Interviewer: The target is an HD domain-containing protein.

Its sequence: MAEQIAGIEIPDSAPAREATDLIRDTTPPLIFHHSRRVYLFGSLQAAALGIRPDPELLYIAALFHDTGLVPPYRGDDQRFEMDGADQAHAFLLAHGIPEADADTVWTAVALHTTPEVPYRMAPEIAATTAGVETDVLGLRLGNLTRAQIDAVTAAHPRPDFKKQILRAFTEGFEHRPATTFGTVNADVLEHFAPGFRRTDFVEVIENSAWPE

The starting binder: MSEELKEFLRRLRARVNEFFDRNPRIKRRLGRHQERIVRDIDVIIRLIDLIEEISSSRRSGRKSRAQRIKYSTFMFFLIYRLARLRKALRELFR

The predicted pose of the binder on its target:
Amino acid sequence: MAEQIAGIEIPDSAPAREATDLIRDTTPPLIFHHSRRVYLFGSLQAAALGIRPDPELLYIAALFHDTGLVPPYRGDDQRFEMDGADQAHAFLLAHGIPEADADTVWTAVALHTTPEVPYRMAPEIAATTAGVETDVLGLRLGNLTRAQIDAVTAAHPRPDFKKQILRAFTEGFEHRPATTFGTVNADVLEHFAPGFRRTDFVEVIENSAWPE
Amino acid sequence: MSEELKEFLRRLRARVNEFFDRNPRIKRRLGRHQERIVRDIDVIIRLIDLIEEISSSRRSGRKSRAQRIKYSTFMFFLIYRLARLRKALRELFR
Repeated sequence: MAEQIAGIEIPDSAPAREATDLIRDTTPPLIFHHSRRVYLFGSLQAAALGIRPDPELLYIAALFHDTGLVPPYRGDDQRFEMDGADQAHAFLLAHGIPEADADTVWTAVALHTTPEVPYRMAPEIAATTAGVETDVLGLRLGNLTRAQIDAVTAAHPRPDFKKQILRAFTEGFEHRPATTFGTVNADVLEHFAPGFRRTDFVEVIENSAWPE
Repeated sequence: MSEELKEFLRRLRARVNEFFDRNPRIKRRLGRHQERIVRDIDVIIRLIDLIEEISSSRRSGRKSRAQRIKYSTFMFFLIYRLARLRKALRELFR
């Protein structure tokens, strides 16, 4: 029987099993358990939102969404969200998934820290962000029952999660501070990266090469 | 070179399937190992094809950032899968 948590089936297709093994093998327990909670909360929120994401695509998006924070996936030059998106995309192509579906997953991962916009897009994109916002920000917890929340967190615990995830963010992109411009990630570096100076969007406009 | 490697892998795939077909007691106990080995071989072959597609692009003379990221990602997955295949084959014959 397939694994089930809070009434949500964990996908057990070949790509899903391979993604589970890969992420468990190559990322810290913090990232693996967080990613599993994102799938579970995203699935539960999708039901509350009346959308029907493909479970396999949502699962792959969830498992890869924070891989850009850690080696070997963490890059040097682009937003960490794009590192994870690129990895998920390549993973799906390697498993023979159509490029259109891989593109949808790319977008779900790339936008997972962007407010509002994902909810106007494909179900997989919206549900990925819904899961992330529930697990990281506590948003829309009122849509879930206590039993659902308890089942998810019993299966995938959150030991010291607030501190651990902020540390993972900091370590994930403090070496590429320019990539945080215009994103919530700049807030993380402002709090936790000594010497970080936020690029101010107003100052960028005022100091542009345009005479007016 | 890559065609030679892919042909080797296809032969290995056939030999693995033949081994299990000839050993039904082993297949009943270890059919999951057979499935894992065959899938790893299939994914490795697909990864080689994907890597070759990037390597054969000559239009610009330089790969884009996106192409370089894809190349390194496929190489990482290839190495990961080769390690898994090696482990699975060793477990079969330990």

Designer: All structures and binding effects here are computed, not measured.

Interviewer: Is binding better with arginine in place of the binder's Ile79, or not?

Designer: Not better; it's predicted to be about unchanged. Neither side chain keeps up a contact with the target from this spot on helix 3, so the added charge has no partner. Ile79 stays.

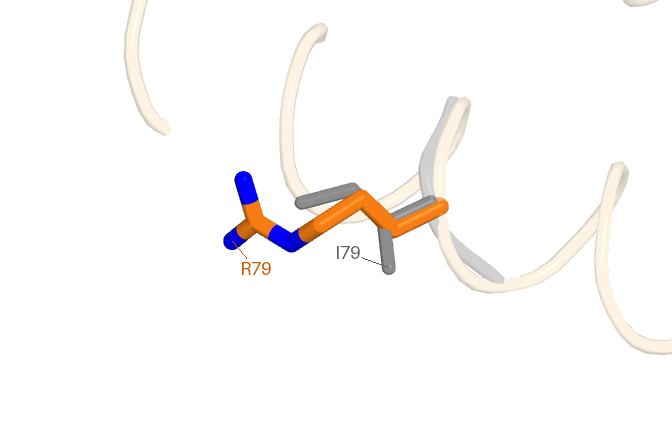
Arginine in place of Ile79, with the old side chain gray and the new one orange; target residues, blue in the close-ups, are too distant to appear. Here and below, any dashes link polar atoms that lie close in one sampled model; the text counts only contacts that most of the models share.

Interviewer: Tell me whether methionine in place of Arg65, on the binder's helix 3, makes binding better or worse.

Designer: Neither; predicted binding is about equal. Arginine rests against the target's loop residue Asp77, which methionine only grazes. That contact seems to matter little, and the template, our best design so far, stays.

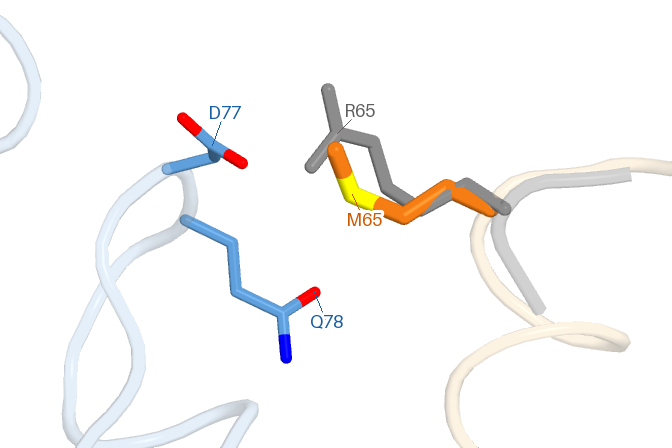
Methionine in place of Arg65, with the target's Asp77 and Gln78.

Interviewer: Do lysine in place of Arg65 and valine in place of Ile69 together give the target a stronger partner?

Designer: No, an equivalent one, by prediction. Lysine just brushes the target's Asp77 and Gln78, while valine, branched like isoleucine but shorter, keeps the packing on its Asp86. Neither is carried forward.

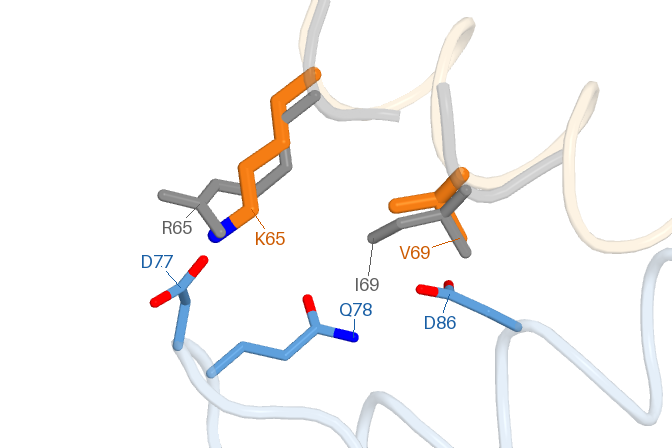
Lysine in place of Arg65 and valine in place of Ile69, with the target's Asp77, Gln78 and Asp86.

Interviewer: Explain what arginine in place of Asp40, on the binder's helix 2, does.

Designer: It impairs predicted binding. Asp40 lies near the target's Glu18, so reversing its charge sounds helpful. But this mutant has no reliable modelled placement, which leaves the cause uncertain. We keep Asp40.

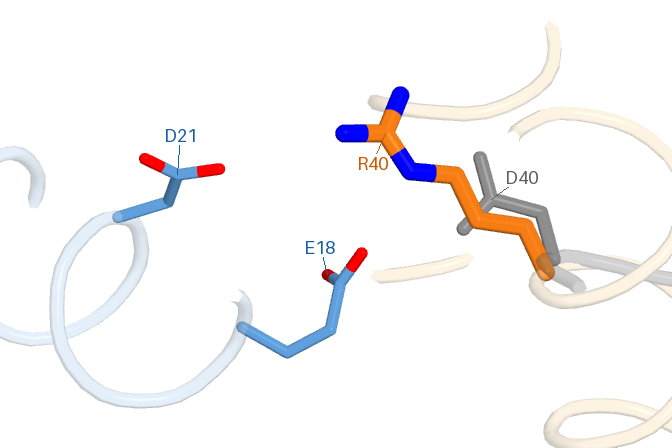
Arginine in place of Asp40, with the target's Glu18 and Asp21.

Interviewer: Is binding better with isoleucine in place of Thr73, on the binder's helix 3?

Designer: Better, yes, in the prediction. Threonine hydrogen-bonds to the target's Gln87 and packs against Gln87 and Ala90. Isoleucine gives up that bond, keeps the packing and also reaches Asp86. The wider nonpolar contact probably outweighs both the lost bond and a lost salt bridge from the binder's Arg84 to the target's Glu18. This becomes the template.

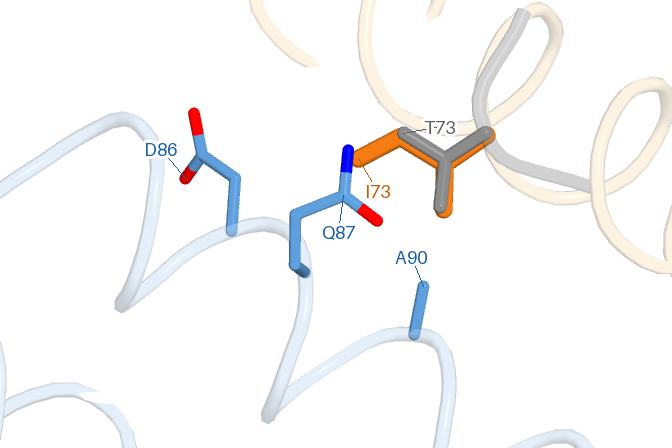
Isoleucine in place of Thr73, with the target's Asp86, Gln87 and Ala90.

Interviewer: Does histidine in place of the binder's Gln34 leave binding better or worse?

Designer: Neither; the computed result is much the same. This helix 2 position makes no lasting target contact with either residue. The binder's Arg84 regains its salt bridge to the target's Glu18, to no evident benefit. Gln34 stays.

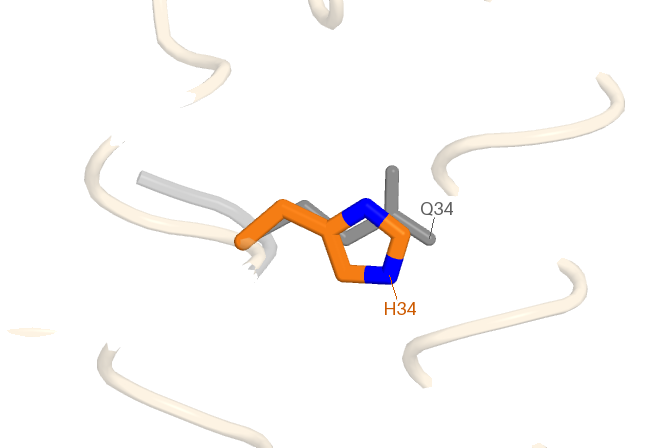
Histidine in place of Gln34, with no target residue near enough to draw.

Interviewer: Could histidine in place of the binder's new Ile73 make a stronger partner?

Designer: No, it's predicted to make a weaker one. Histidine meets the same target residues, Asp86, Gln87 and Ala90, so the contacts alone don't explain it. Since isoleucine also beats threonine, I infer that this patch prefers a nonpolar side chain. We keep Ile73.

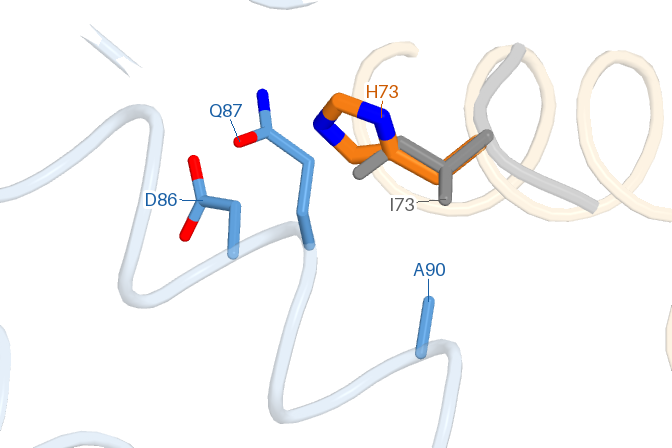
Histidine in place of Ile73, with the target's Asp86, Gln87 and Ala90.

Interviewer: What does tyrosine in place of Arg32, on the binder's helix 2, do?

Designer: It leaves predicted binding about unchanged. Arg32 sits near another positive charge, the target's Arg17. Tyrosine removes that pairing but finds no steady contact itself, suggesting the repulsion costs little. Arg32 stays.

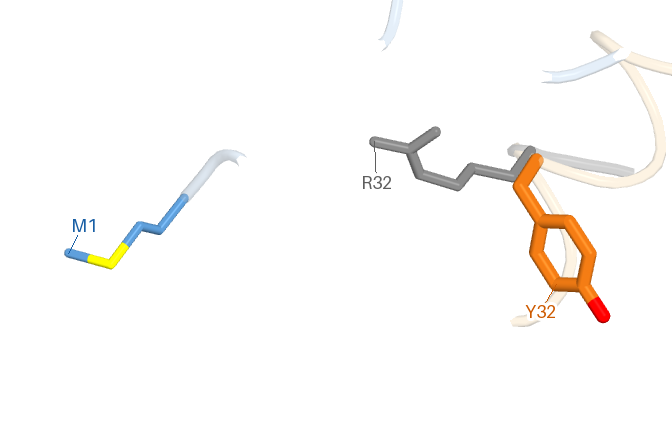
Tyrosine in place of Arg32, with the target's Met1.

Interviewer: Is binding better with phenylalanine in place of the binder's Tyr80, or not?

Designer: Not better; it's modelled as about level. Tyr80, on helix 3, leans on the target's Leu22 and hydrogen-bonds to Asp25. Phenylalanine, lacking the hydroxyl, holds neither contact, and the binder's Phe76 leaves the target's Pro72 and Tyr73. Why these losses cost so little is unclear. The template stands.

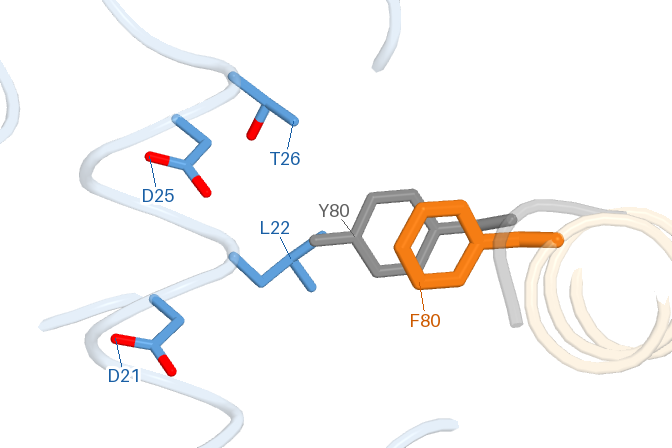
Phenylalanine in place of Tyr80, with the target's Asp21, Leu22, Asp25 and Thr26.

Interviewer: Tell me whether methionine in place of the binder's Ile69 is better or worse.

Designer: Worse, by prediction. Isoleucine packs against Asp86 on a target helix, whereas the flexible methionine lies against Gln78 in a loop. Valine kept the Asp86 contact in the earlier double mutant, so a compact, branched side chain may fit best. Ile69 stays.

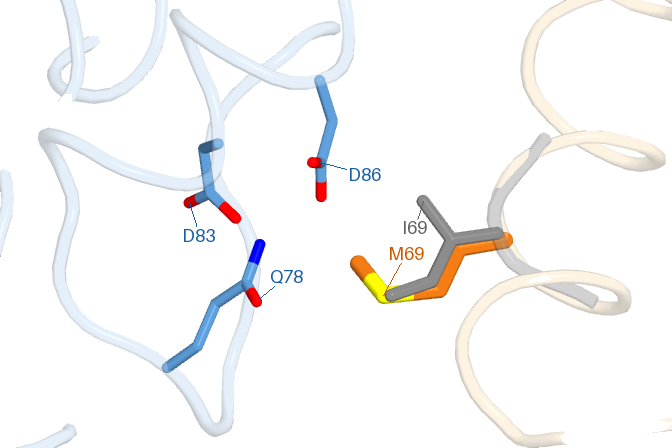
Methionine in place of Ile69, with the target's Gln78, Asp83 and Asp86.

Interviewer: Does tyrosine in place of Phe74, on the binder's helix 3, give a stronger partner?

Designer: No, a comparable one is predicted. Both rings sit against the target's Ala90, and the hydroxyl adds no bond. The binder's Leu50 shifts from the target's Leu93 to Ala94, and its Arg84 pairs with the target's Asp21, without a net gain. We keep Phe74.

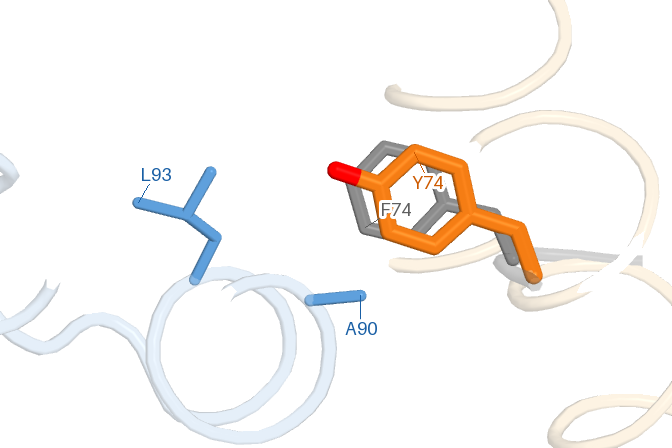
Tyrosine in place of Phe74, with the target's Ala90 and Leu93.

Interviewer: Explain what valine in place of the binder's Phe77 does.

Designer: It severely impairs predicted binding. Phe77 extends from helix 3 onto the target's Ala90 and Phe91, a hydrophobic surface suited to a large ring. Valine is probably too small to cover it, though the mutant's placement is too uncertain to confirm that. Phe77 stays.

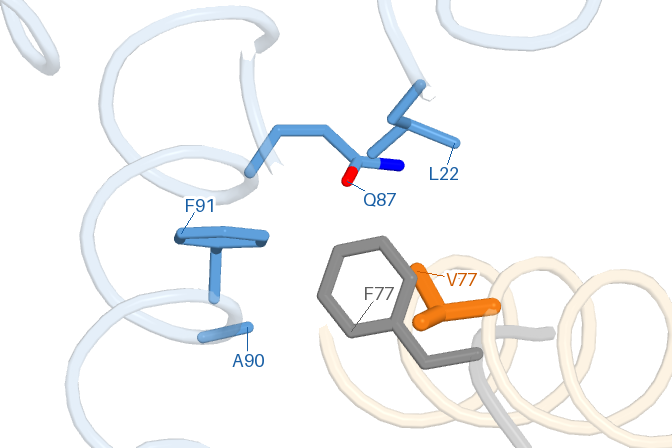
Valine in place of Phe77, with the target's Leu22, Gln87, Ala90 and Phe91.

Interviewer: Is binding better with serine in place of Arg39, on the binder's helix 2?

Designer: Yes, predicted binding is far better. In the template, Arg39 packs on the target's Ala14 and forms a salt bridge with Glu18. Serine hydrogen-bonds to Glu18 instead. The binder's Glu35 also gains a salt bridge to the target's Arg17, and the binder's Val43 and Arg46 settle against the target's His95. Shedding the bulky side chain may let the helix seat more snugly. This is the new template.

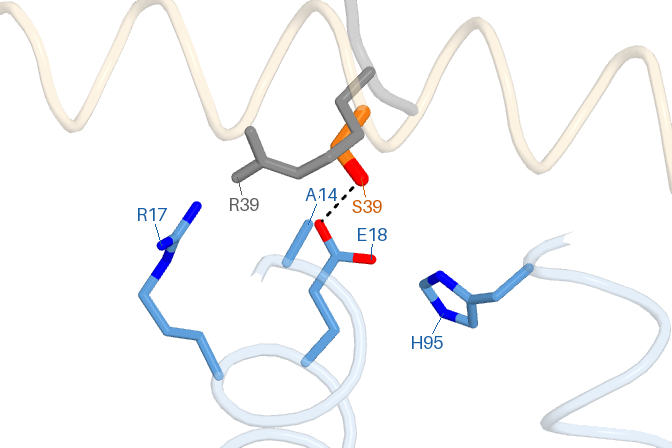
Serine in place of Arg39, with the target's Ala14, Arg17, Glu18 and His95.

Interviewer: Do serine in place of Asp40 and tyrosine in place of Arg81 leave the binder better or worse?

Designer: Better, in the prediction. Ser40 has no steady target contact, but it removes a negative charge beside the target's Glu18. On helix 3, Arg81 has a salt bridge to Glu18 and a hydrogen bond to the target's His95; tyrosine hydrogen-bonds to both and preserves the packing on Glu18. Less repulsion, the ring's fit or both could be responsible, as neither substitution appears alone. Both enter the template.

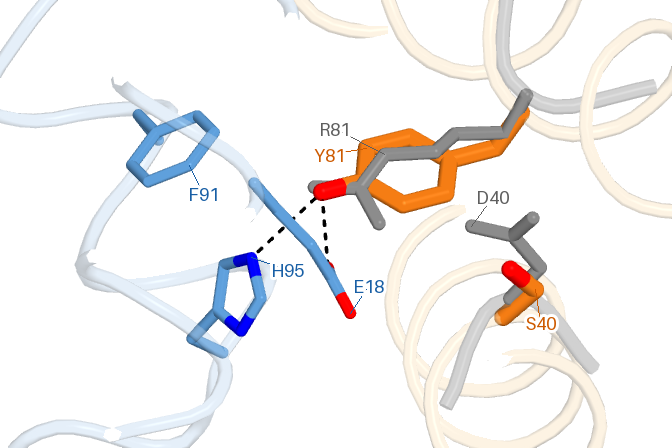
Serine in place of Asp40 and tyrosine in place of Arg81, with the target's Glu18, Phe91 and His95.

Interviewer: Could arginine in place of the binder's Ala83 make a stronger partner?

Designer: No, the computed binding is equivalent. Neither residue engages the target steadily from this part of helix 3. The binder's Arg65 loses the salt bridge it now makes with the target's Asp77, at no apparent cost. Ala83 stays.

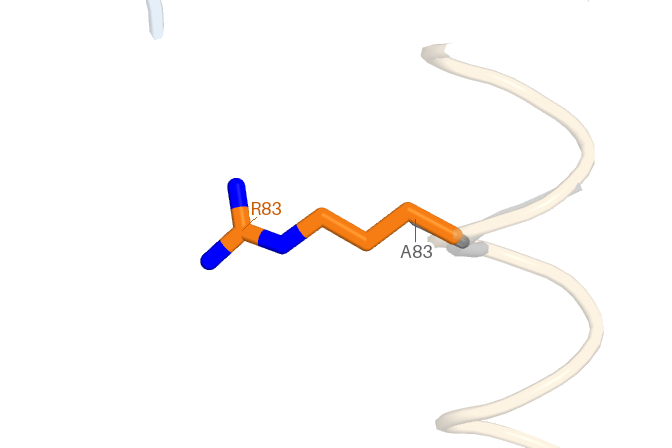
Arginine in place of Ala83, with no target residue near enough to draw.

Interviewer: What does tyrosine in place of the binder's Phe74 do in this template?

Designer: Again it leaves predicted binding about unchanged. Either ring packs on the target's Ala90, and the bridge from the binder's Arg65 to the target's Asp77 once more seems dispensable. We keep phenylalanine.

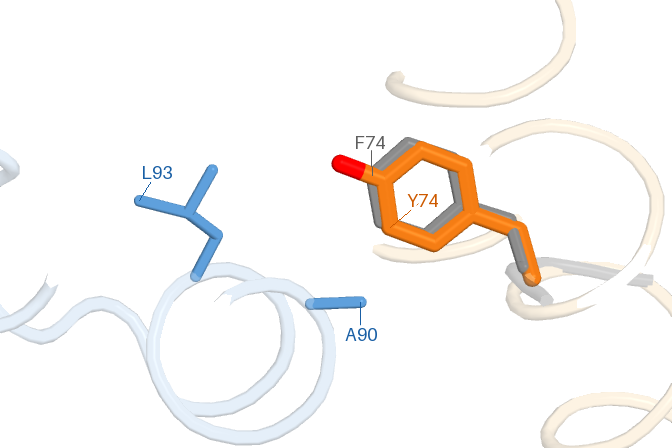
Tyrosine in place of Phe74, with the target's Ala90 and Leu93.

Interviewer: And is binding better with leucine in place of the binder's Phe74?

Designer: Not better; it's predicted to be similar. The smaller leucine hardly reaches the target's Ala90. The binder's Ile69 and Ile73 lose contact with the target's Asp86 and Ala90 respectively, while its Phe77 picks up the target's Gln87. A ring seems optional at position 74, and the template stays.

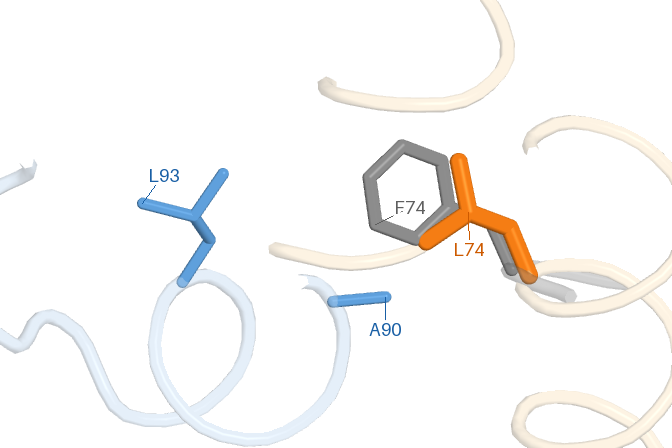
Leucine in place of Phe74, with the target's Ala90 and Leu93.

Interviewer: Which design comes out best overall?

Designer: The one with Ser39, Ser40, Ile73 and Tyr81. It is predicted to bind far better than the starting binder, with a confidently modelled interface.

Its sequence: MSEELKEFLRRLRARVNEFFDRNPRIKRRLGRHQERIVSSIDVIIRLIDLIEEISSSRRSGRKSRAQRIKYSIFMFFLIYYLARLRKALRELFR

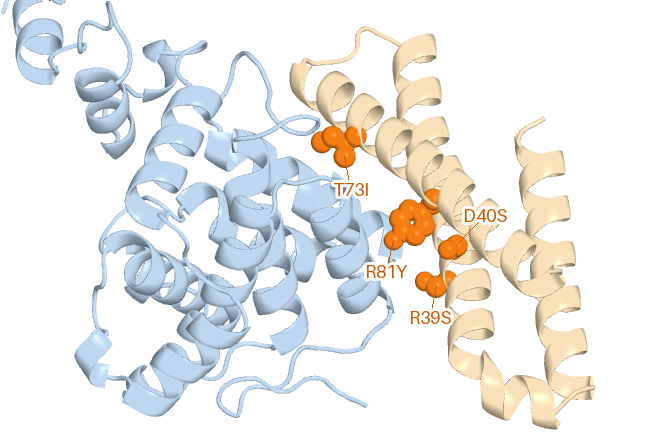
The whole final complex, with the target pale blue, the binder pale orange and the side chains that differ from the start as orange spheres.

Interviewer: What does this target want from a binder?

Designer: The predictions favor nonpolar packing along the target helix running from Asp86 to His95. On the binder, that means a branched side chain at 69, isoleucine at 73 and a large ring at 77. The binder's Val43, Arg46, Leu47 and Leu50 cover the target's Leu93 through Gly96, though their individual importance is untested.

Around the target's Glu18, the predictions favor neutral hydrogen-bonding partners: a small serine at binder position 39, and tyrosine at 81 together with serine at 40. Binder positions 32, 34, 65, 74, 79, 80 and 83 tolerate the substitutions tried, without gain.

They argue against arginine at 39 or 40, methionine at 69, histidine at 73 and, especially, shrinking Phe77 to valine. Although the target face is rich in acidic residues, the predictions seem to reward a close fit more than added positive charge.